Biochemist: Our target is a HIT domain-containing protein: MSCLICERIQWIEKEKNPYFVAELDTGYAVIGDHQYFKGYSLFLCKEHKSELHMLRPTFKRTFLMEMSLVAEAVQKAFGAEKMNYELLGNGDSHMHWHLFPRKENDAPIKGPVWWVDREDMFAEEVKPAEDELEKLRDRLRAEIERLITAR

The starting design is a 94-residue minibinder: RAMTLSDFELDDDGRYRARRRLPSGLEVRLVLTEAGNARVLPQDPDRAHRALPLFVGDRLLVLRAVVPIASEAEREEARRAVRAIHAELEAAVQ

Predicted structure:
């Protein structure tokens, strides 16, 4: 079975991935394809590895620092009161961080992302339209660039 | 004629640079940097940009490539060439 994350990266490399935001040293920032939590983004690892402890130490340090920078950009770009970070991989084991911008009253029950019904989380209605996707990409890219320049 | 680290020369701006001209005439411009200076790679219709991690012992370097291109076919050729150069460098540093 091929790796879906590797496929997404190949589409980025061919400049055919409409969710692509930015490429950093160790990963790719992309907009999530369901926007139940508006601004939901991912950071895809350049190494095809399934666990953090499998990354060589210098790559791992950079990967974590870059993920944190992208998370800060997501928070600022989309006005999050709190960030939720998930590194899971039960579906696709190739490491990818989920970055969810959270706000008061953004779900029926105050709680973690996984308390939201899957039917609502993956509904067709929460997939971003082309013009919305463009705005999400542009805002996040601009904020990532701003944070990199300020450091 | 595999590329090695000795092909990189320190430039006036303090960066290690190398170049390779492909049989097609495309010029691959290369820079090796230390990792940890996060940078956004541009989306550019006139240039292909890549950043590939390169381990040298315990150190993580980043091979950055810029290739001026005029077409999608040249962009694909650039992508393949940069991957090949990266593989040559990986083999050289083993």

How does it sit?

Structural biologist: Binder Leu41 pairs backbones with target Glu23, while Val40 rests against target Ile144 and Ile148. Binder Pro53, Phe55 and Leu60 gather around target Phe59, and several arginines meet acidic target residues. All structures here are computed, so every binding effect is a prediction, not a measurement. Each candidate is compared with its parent, the best design so far.

Biochemist: Any binding penalty from N37L, A38V, L60V and R64G?

Structural biologist: Yes, a large predicted penalty. In the parent, Ala38 touches target Ile148, Leu60 covers target Thr58 and Phe59, and Arg64 forms a salt bridge with target Asp25. The candidate cannot be placed reliably, so no single replacement can be blamed.

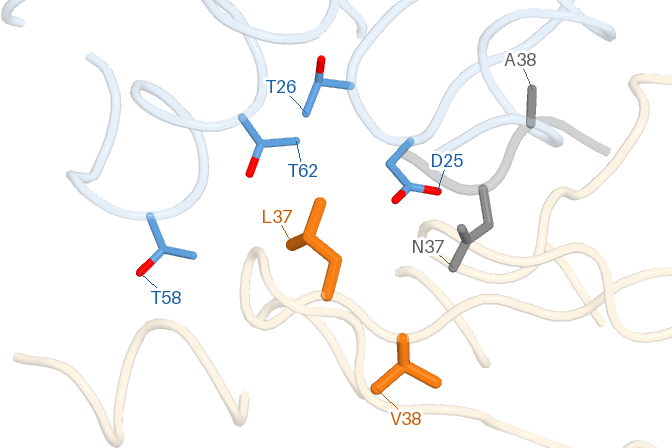
A38V and N37L near target Asp25 and Thr62, with the parent overlaid on the new pose, old side chains gray, new ones orange and target residues blue. Dashes in these pictures mark polar contacts in a single prediction; the discussion ignores those that don't recur across predictions.

Biochemist: Would P42Y make a stronger or a weaker candidate?

Structural biologist: Stronger, the prediction suggests, and it becomes the parent. Proline in this loop only grazes target Arg141; tyrosine brushes target Phe20 and Glu145 too. Binder Gly36 gains a backbone hydrogen bond to target Asp25, so the benefit may be indirect.

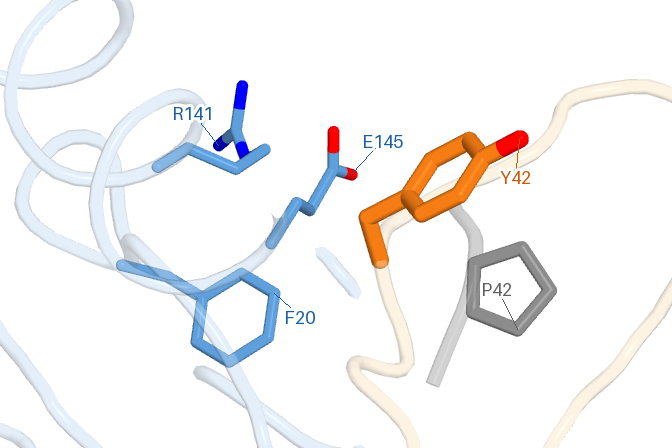
P42Y beside target Phe20, Arg141 and Glu145.

Biochemist: Do A35M, N37Q, A48Y and R79Y cost us anything?

Structural biologist: No, they gain predicted binding and are carried forward. Met35 settles against target Asp25, Thr26 and Thr62, which alanine hardly reached. On a strand, Tyr48 adds contact with target Glu15 and a hydrogen bond to the Glu13 backbone. On the helix, Tyr79 trades arginine's bond to that backbone for one to target Gln10. Better surface coverage may help, but the contributions cannot be separated.

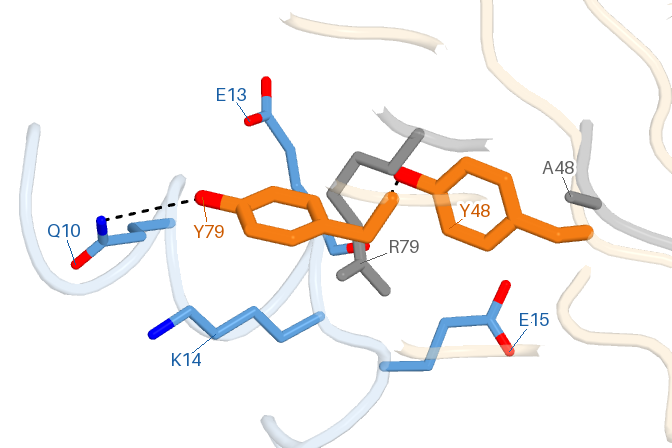
R79Y and A48Y with target Gln10, Glu13, Lys14 and Glu15.

Biochemist: Does Y48L reduce affinity?

Structural biologist: Yes, it sharply reduces predicted affinity, leaving no dependable pose. Leucine has neither a ring nor a hydroxyl, which suggests that tyrosine's contact with target Glu15 and its bond to the Glu13 backbone matter.

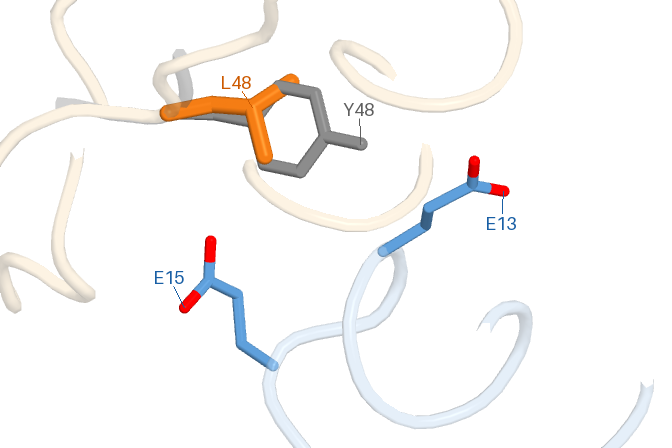
Y48L with target Glu13 and Glu15.

Biochemist: Would G36Y hurt how the binder sticks?

Structural biologist: Yes, it's predicted to hurt badly. Tyrosine reaches target Thr62, but the backbone bond to target Asp25 disappears, and binder Met35 leaves target Asp25 and Thr26. This loop probably needs glycine's small size or flexibility.

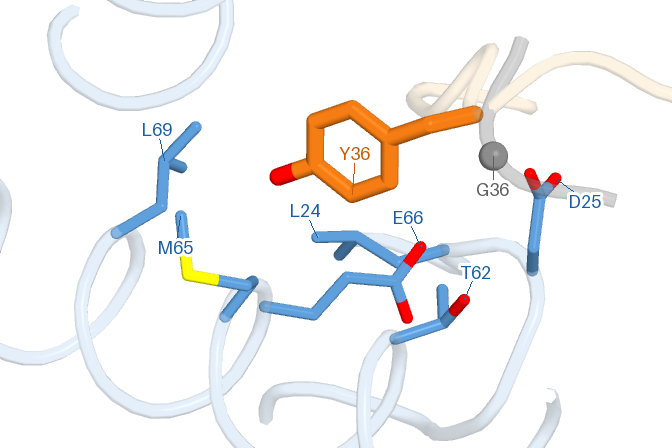
G36Y near target Asp25, Thr62 and Glu66.

Biochemist: Any penalty from Q37R, Q43I, R50N and E76Y?

Structural biologist: Yes, a heavy computed penalty, with no trustworthy pose. The parent's Gln43 lies against target Glu15 and Phe20, and its Arg50 forms salt bridges with target Glu15 and Glu23. Neutral asparagine cannot supply those bridges, one possible cause among several.

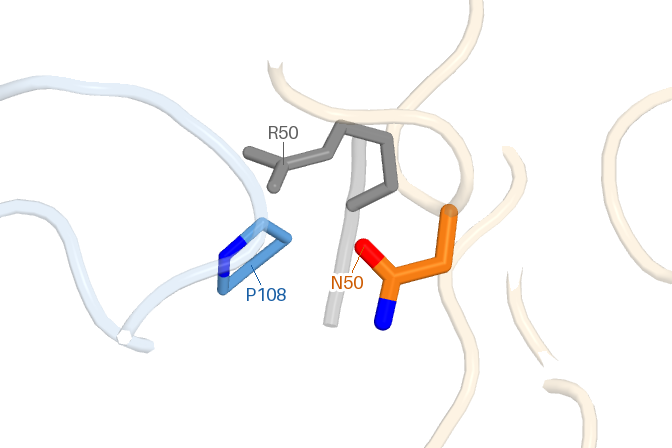
R50N with target Pro108, the parent overlaid on the new pose.

Biochemist: Stronger or weaker with A38Q, R50K, P53S and F55I?

Structural biologist: Much weaker, by prediction. Lys50 still pairs with target Glu23, but Ser53 and Ile55, on the same strand, both lose target Phe59. Uncovering that aromatic ring plausibly contributes.

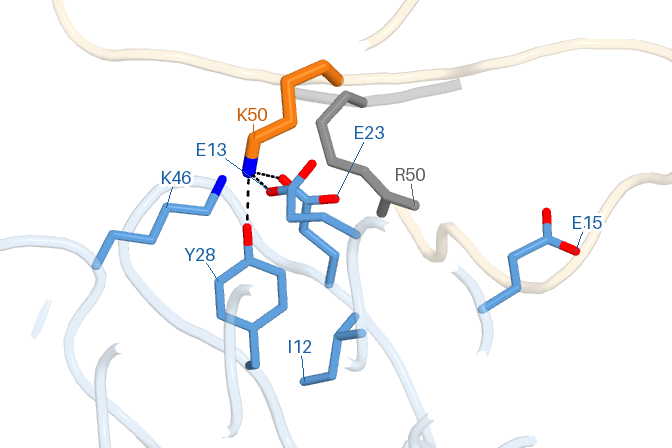
R50K among target Glu13, Glu15, Glu23 and Tyr28.

Biochemist: Does V40W cost us anything?

Structural biologist: No cost; predicted binding holds, though without a gain the parent keeps valine. Tryptophan in this loop retains target Ile148 and exchanges Ala22 and Ile144 for Arg141 and Glu145, apparently an even trade.

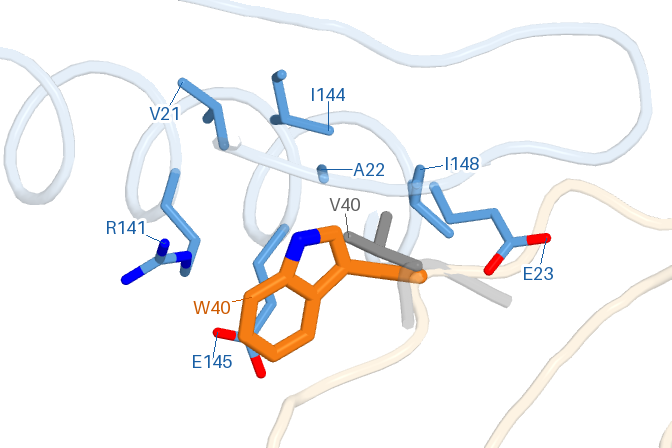
V40W with target Ala22, Arg141, Ile144, Glu145 and Ile148.

Biochemist: Does L60F reduce affinity?

Structural biologist: No, modelled affinity is about the same, and leucine stays. Both residues cover target Thr58 and Phe59 from a strand. Phenylalanine picks up target Thr26 as binder Met35 loses it, which may cancel any benefit.

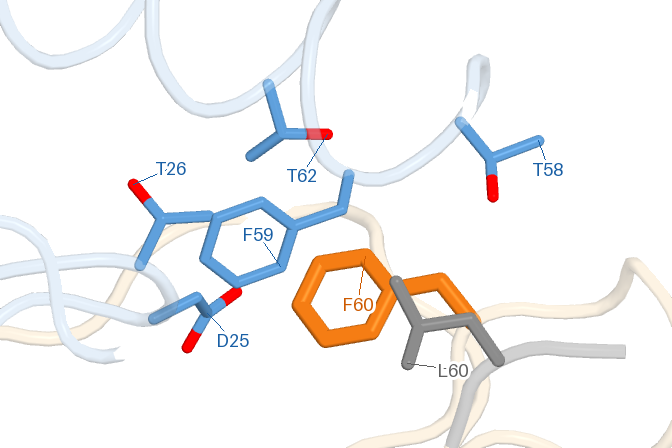
L60F beside target Thr26, Thr58 and Phe59.

Biochemist: Would V31T, Y42S and Q43F hurt?

Structural biologist: No, they're expected to help, actually, and this becomes the parent. Ser42 keeps touching target Arg141, Phe43 keeps target Glu15, and binder Val40 gains target Glu145. Binder position 31 makes no lasting contact either way. These small shifts don't clearly explain the gain.

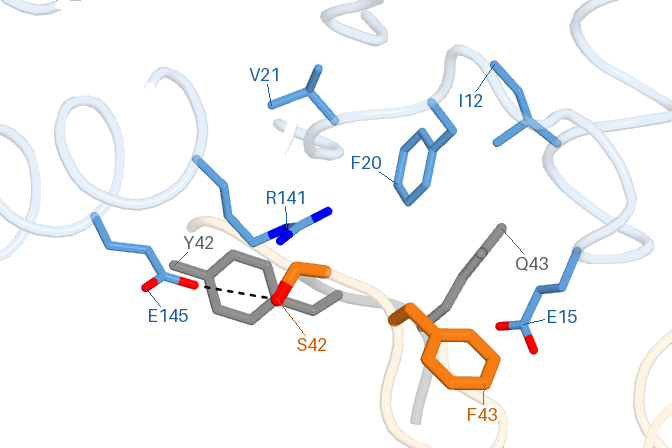
Y42S and Q43F near target Glu15, Phe20, Arg141 and Glu145.

Biochemist: Any binding penalty from D46G?

Structural biologist: Yes, a predicted penalty. Neither residue holds on to the target, so contacts offer no explanation. Glycine might loosen this loop.

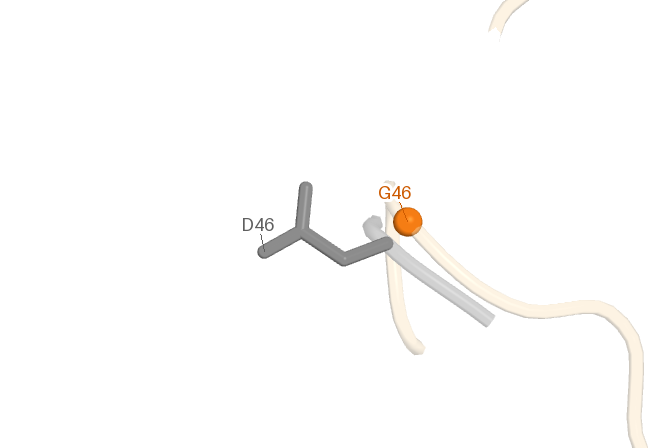
D46G, with no target residue close enough to draw.

Biochemist: Would I69V be stronger or weaker?

Structural biologist: Stronger in the model, and it is kept, although neither loop residue has a steady target contact. Elsewhere, binder Arg39 takes over from Arg64 in pairing with target Asp25, and binder Arg50 loses its bridge to target Glu15. Why the balance improves is unclear.

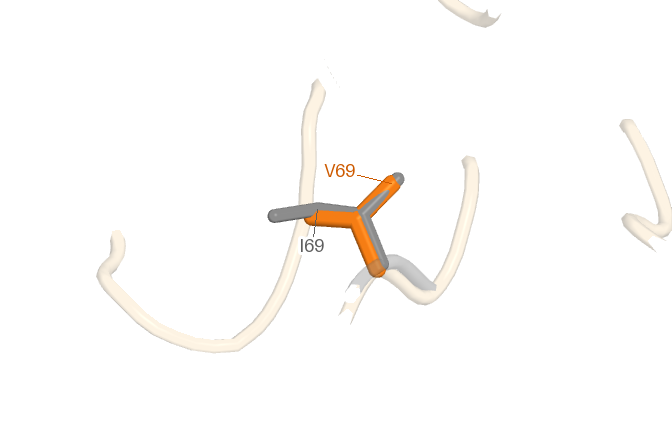
I69V, with no target residue within drawing range.

Biochemist: Does M35A cost us anything?

Structural biologist: No, computed binding holds, and the parent stays. Methionine spans target Asp25, Thr26, Phe59 and Thr62, whereas alanine only skims that surface. Binder Asp58 regains a backbone bond to target Thr58, perhaps compensating. Even a well-packed side chain can be dispensable.

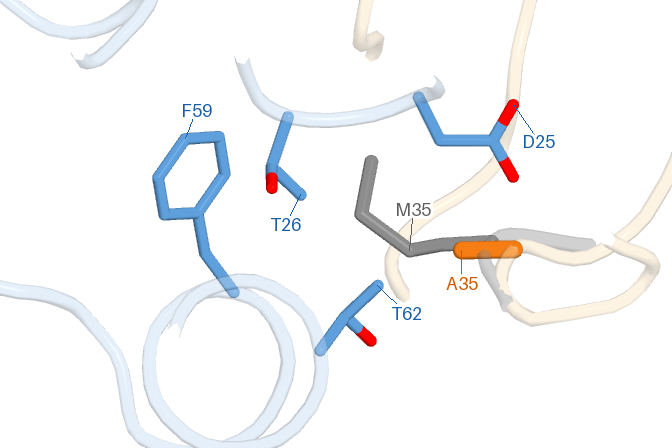
M35A with target Asp25, Thr26, Phe59 and Thr62.

Biochemist: Does A51E reduce affinity?

Structural biologist: Yes, predicted affinity falls steeply. This strand position keeps its backbone bonds to target Glu23 and Lys46, but now puts a negative charge near target Asp25, which loses its salt bridge with binder Arg39. Repulsion is the likely cause.

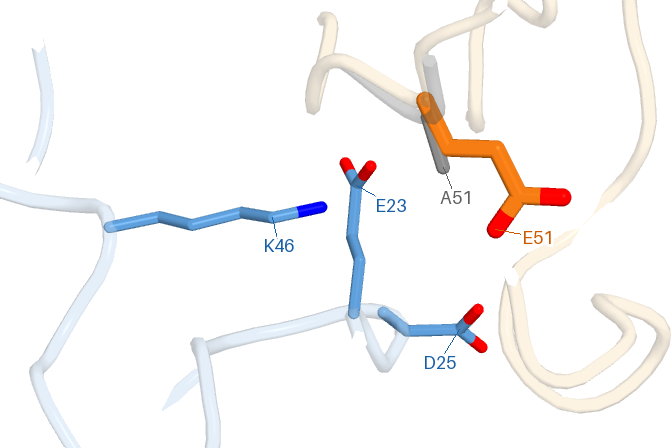
A51E near target Glu23, Asp25 and Lys46.

Biochemist: Would L41I, S42R, R50V and A51S hurt?

Structural biologist: Yes, they're predicted to hurt greatly, and the placement becomes uncertain. The parent's Leu41, Arg50 and Ala51 all engage target Glu23, so that cluster may be disrupted. Binder Arg42 might also repel target Arg141.

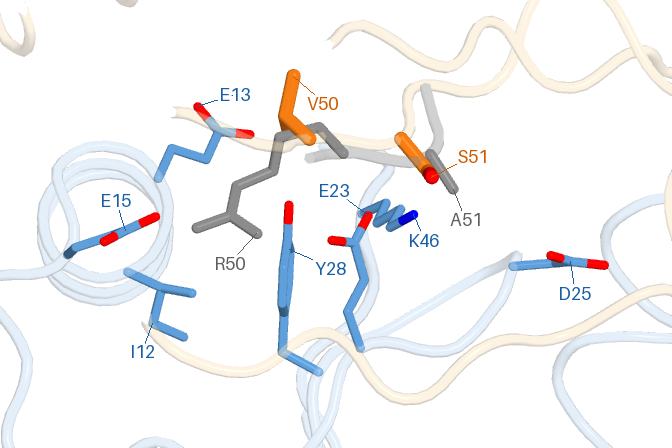
R50V and A51S with target Glu13, Glu23 and Lys46.

Biochemist: Any penalty from M35K, R39N and F55Y?

Structural biologist: Yes, a large one in the prediction. Lys35 retains only target Thr62, and Tyr55 loses target Glu47. Asn39 offers target Asp25 a hydrogen bond instead of a salt bridge, while binder Gly36 loses its own bond there. A looser hold on that aspartate may contribute.

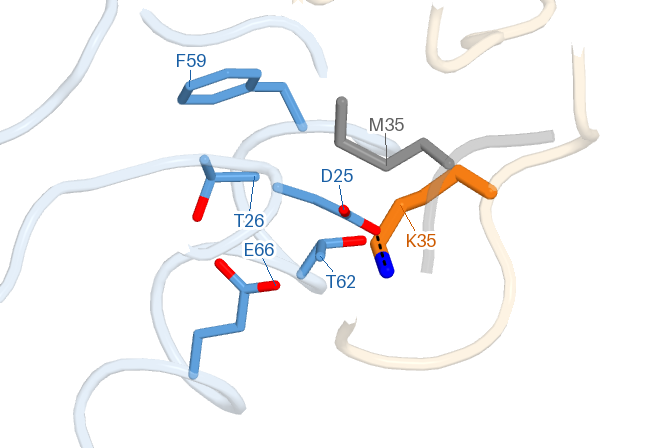
M35K near target Asp25, Thr62 and Glu66.

Biochemist: Which design is best overall?

Structural biologist: The I69V candidate, which also carries V31T, A35M, N37Q, P42S, Q43F, A48Y and R79Y. Its interface is confidently modelled, and it is predicted to bind far better than the starting design: RAMTLSDFELDDDGRYRARRRLPSGLEVRLTLTEMGQARVLSFDPDRYHRALPLFVGDRLLVLRAVVPVASEAEREEAYRAVRAIHAELEAAVQ

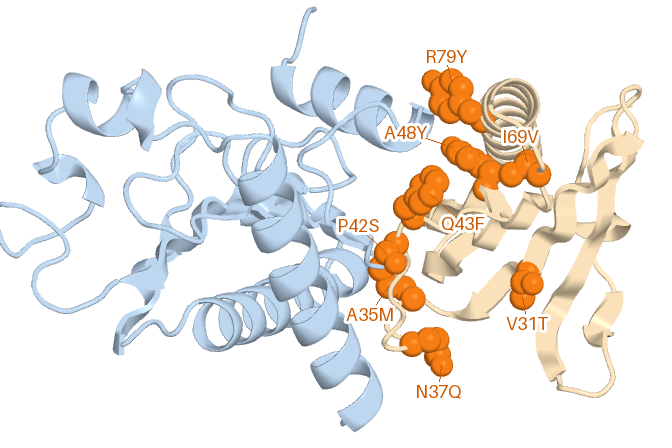
The final complex, with the target pale blue, the binder pale orange and side chains that differ from the start as orange spheres.

Biochemist: What does this target want from a binder?

Structural biologist: The predictions favor backbone bonds from binder Leu41 and Ala51 to target Glu23, and from Gly36 to target Asp25. Around them, they favor positive side chains at binder positions 39, 50, 75 and 83 facing the target's acids, and a nonpolar cover of Pro53, Phe55 and Leu60 over target Phe59, though that evidence comes mostly from contacts and combined replacements.

Single replacements argue most clearly for tyrosine at binder position 48, glycine at 36 and no negative charge at 51, and also against glycine at 46. Positions 40 and 60 accept larger aromatics without predicted gain, and 35 tolerates alanine. Above all, the predictions favor keeping bulk out of position 36 and added acids away from target Asp25.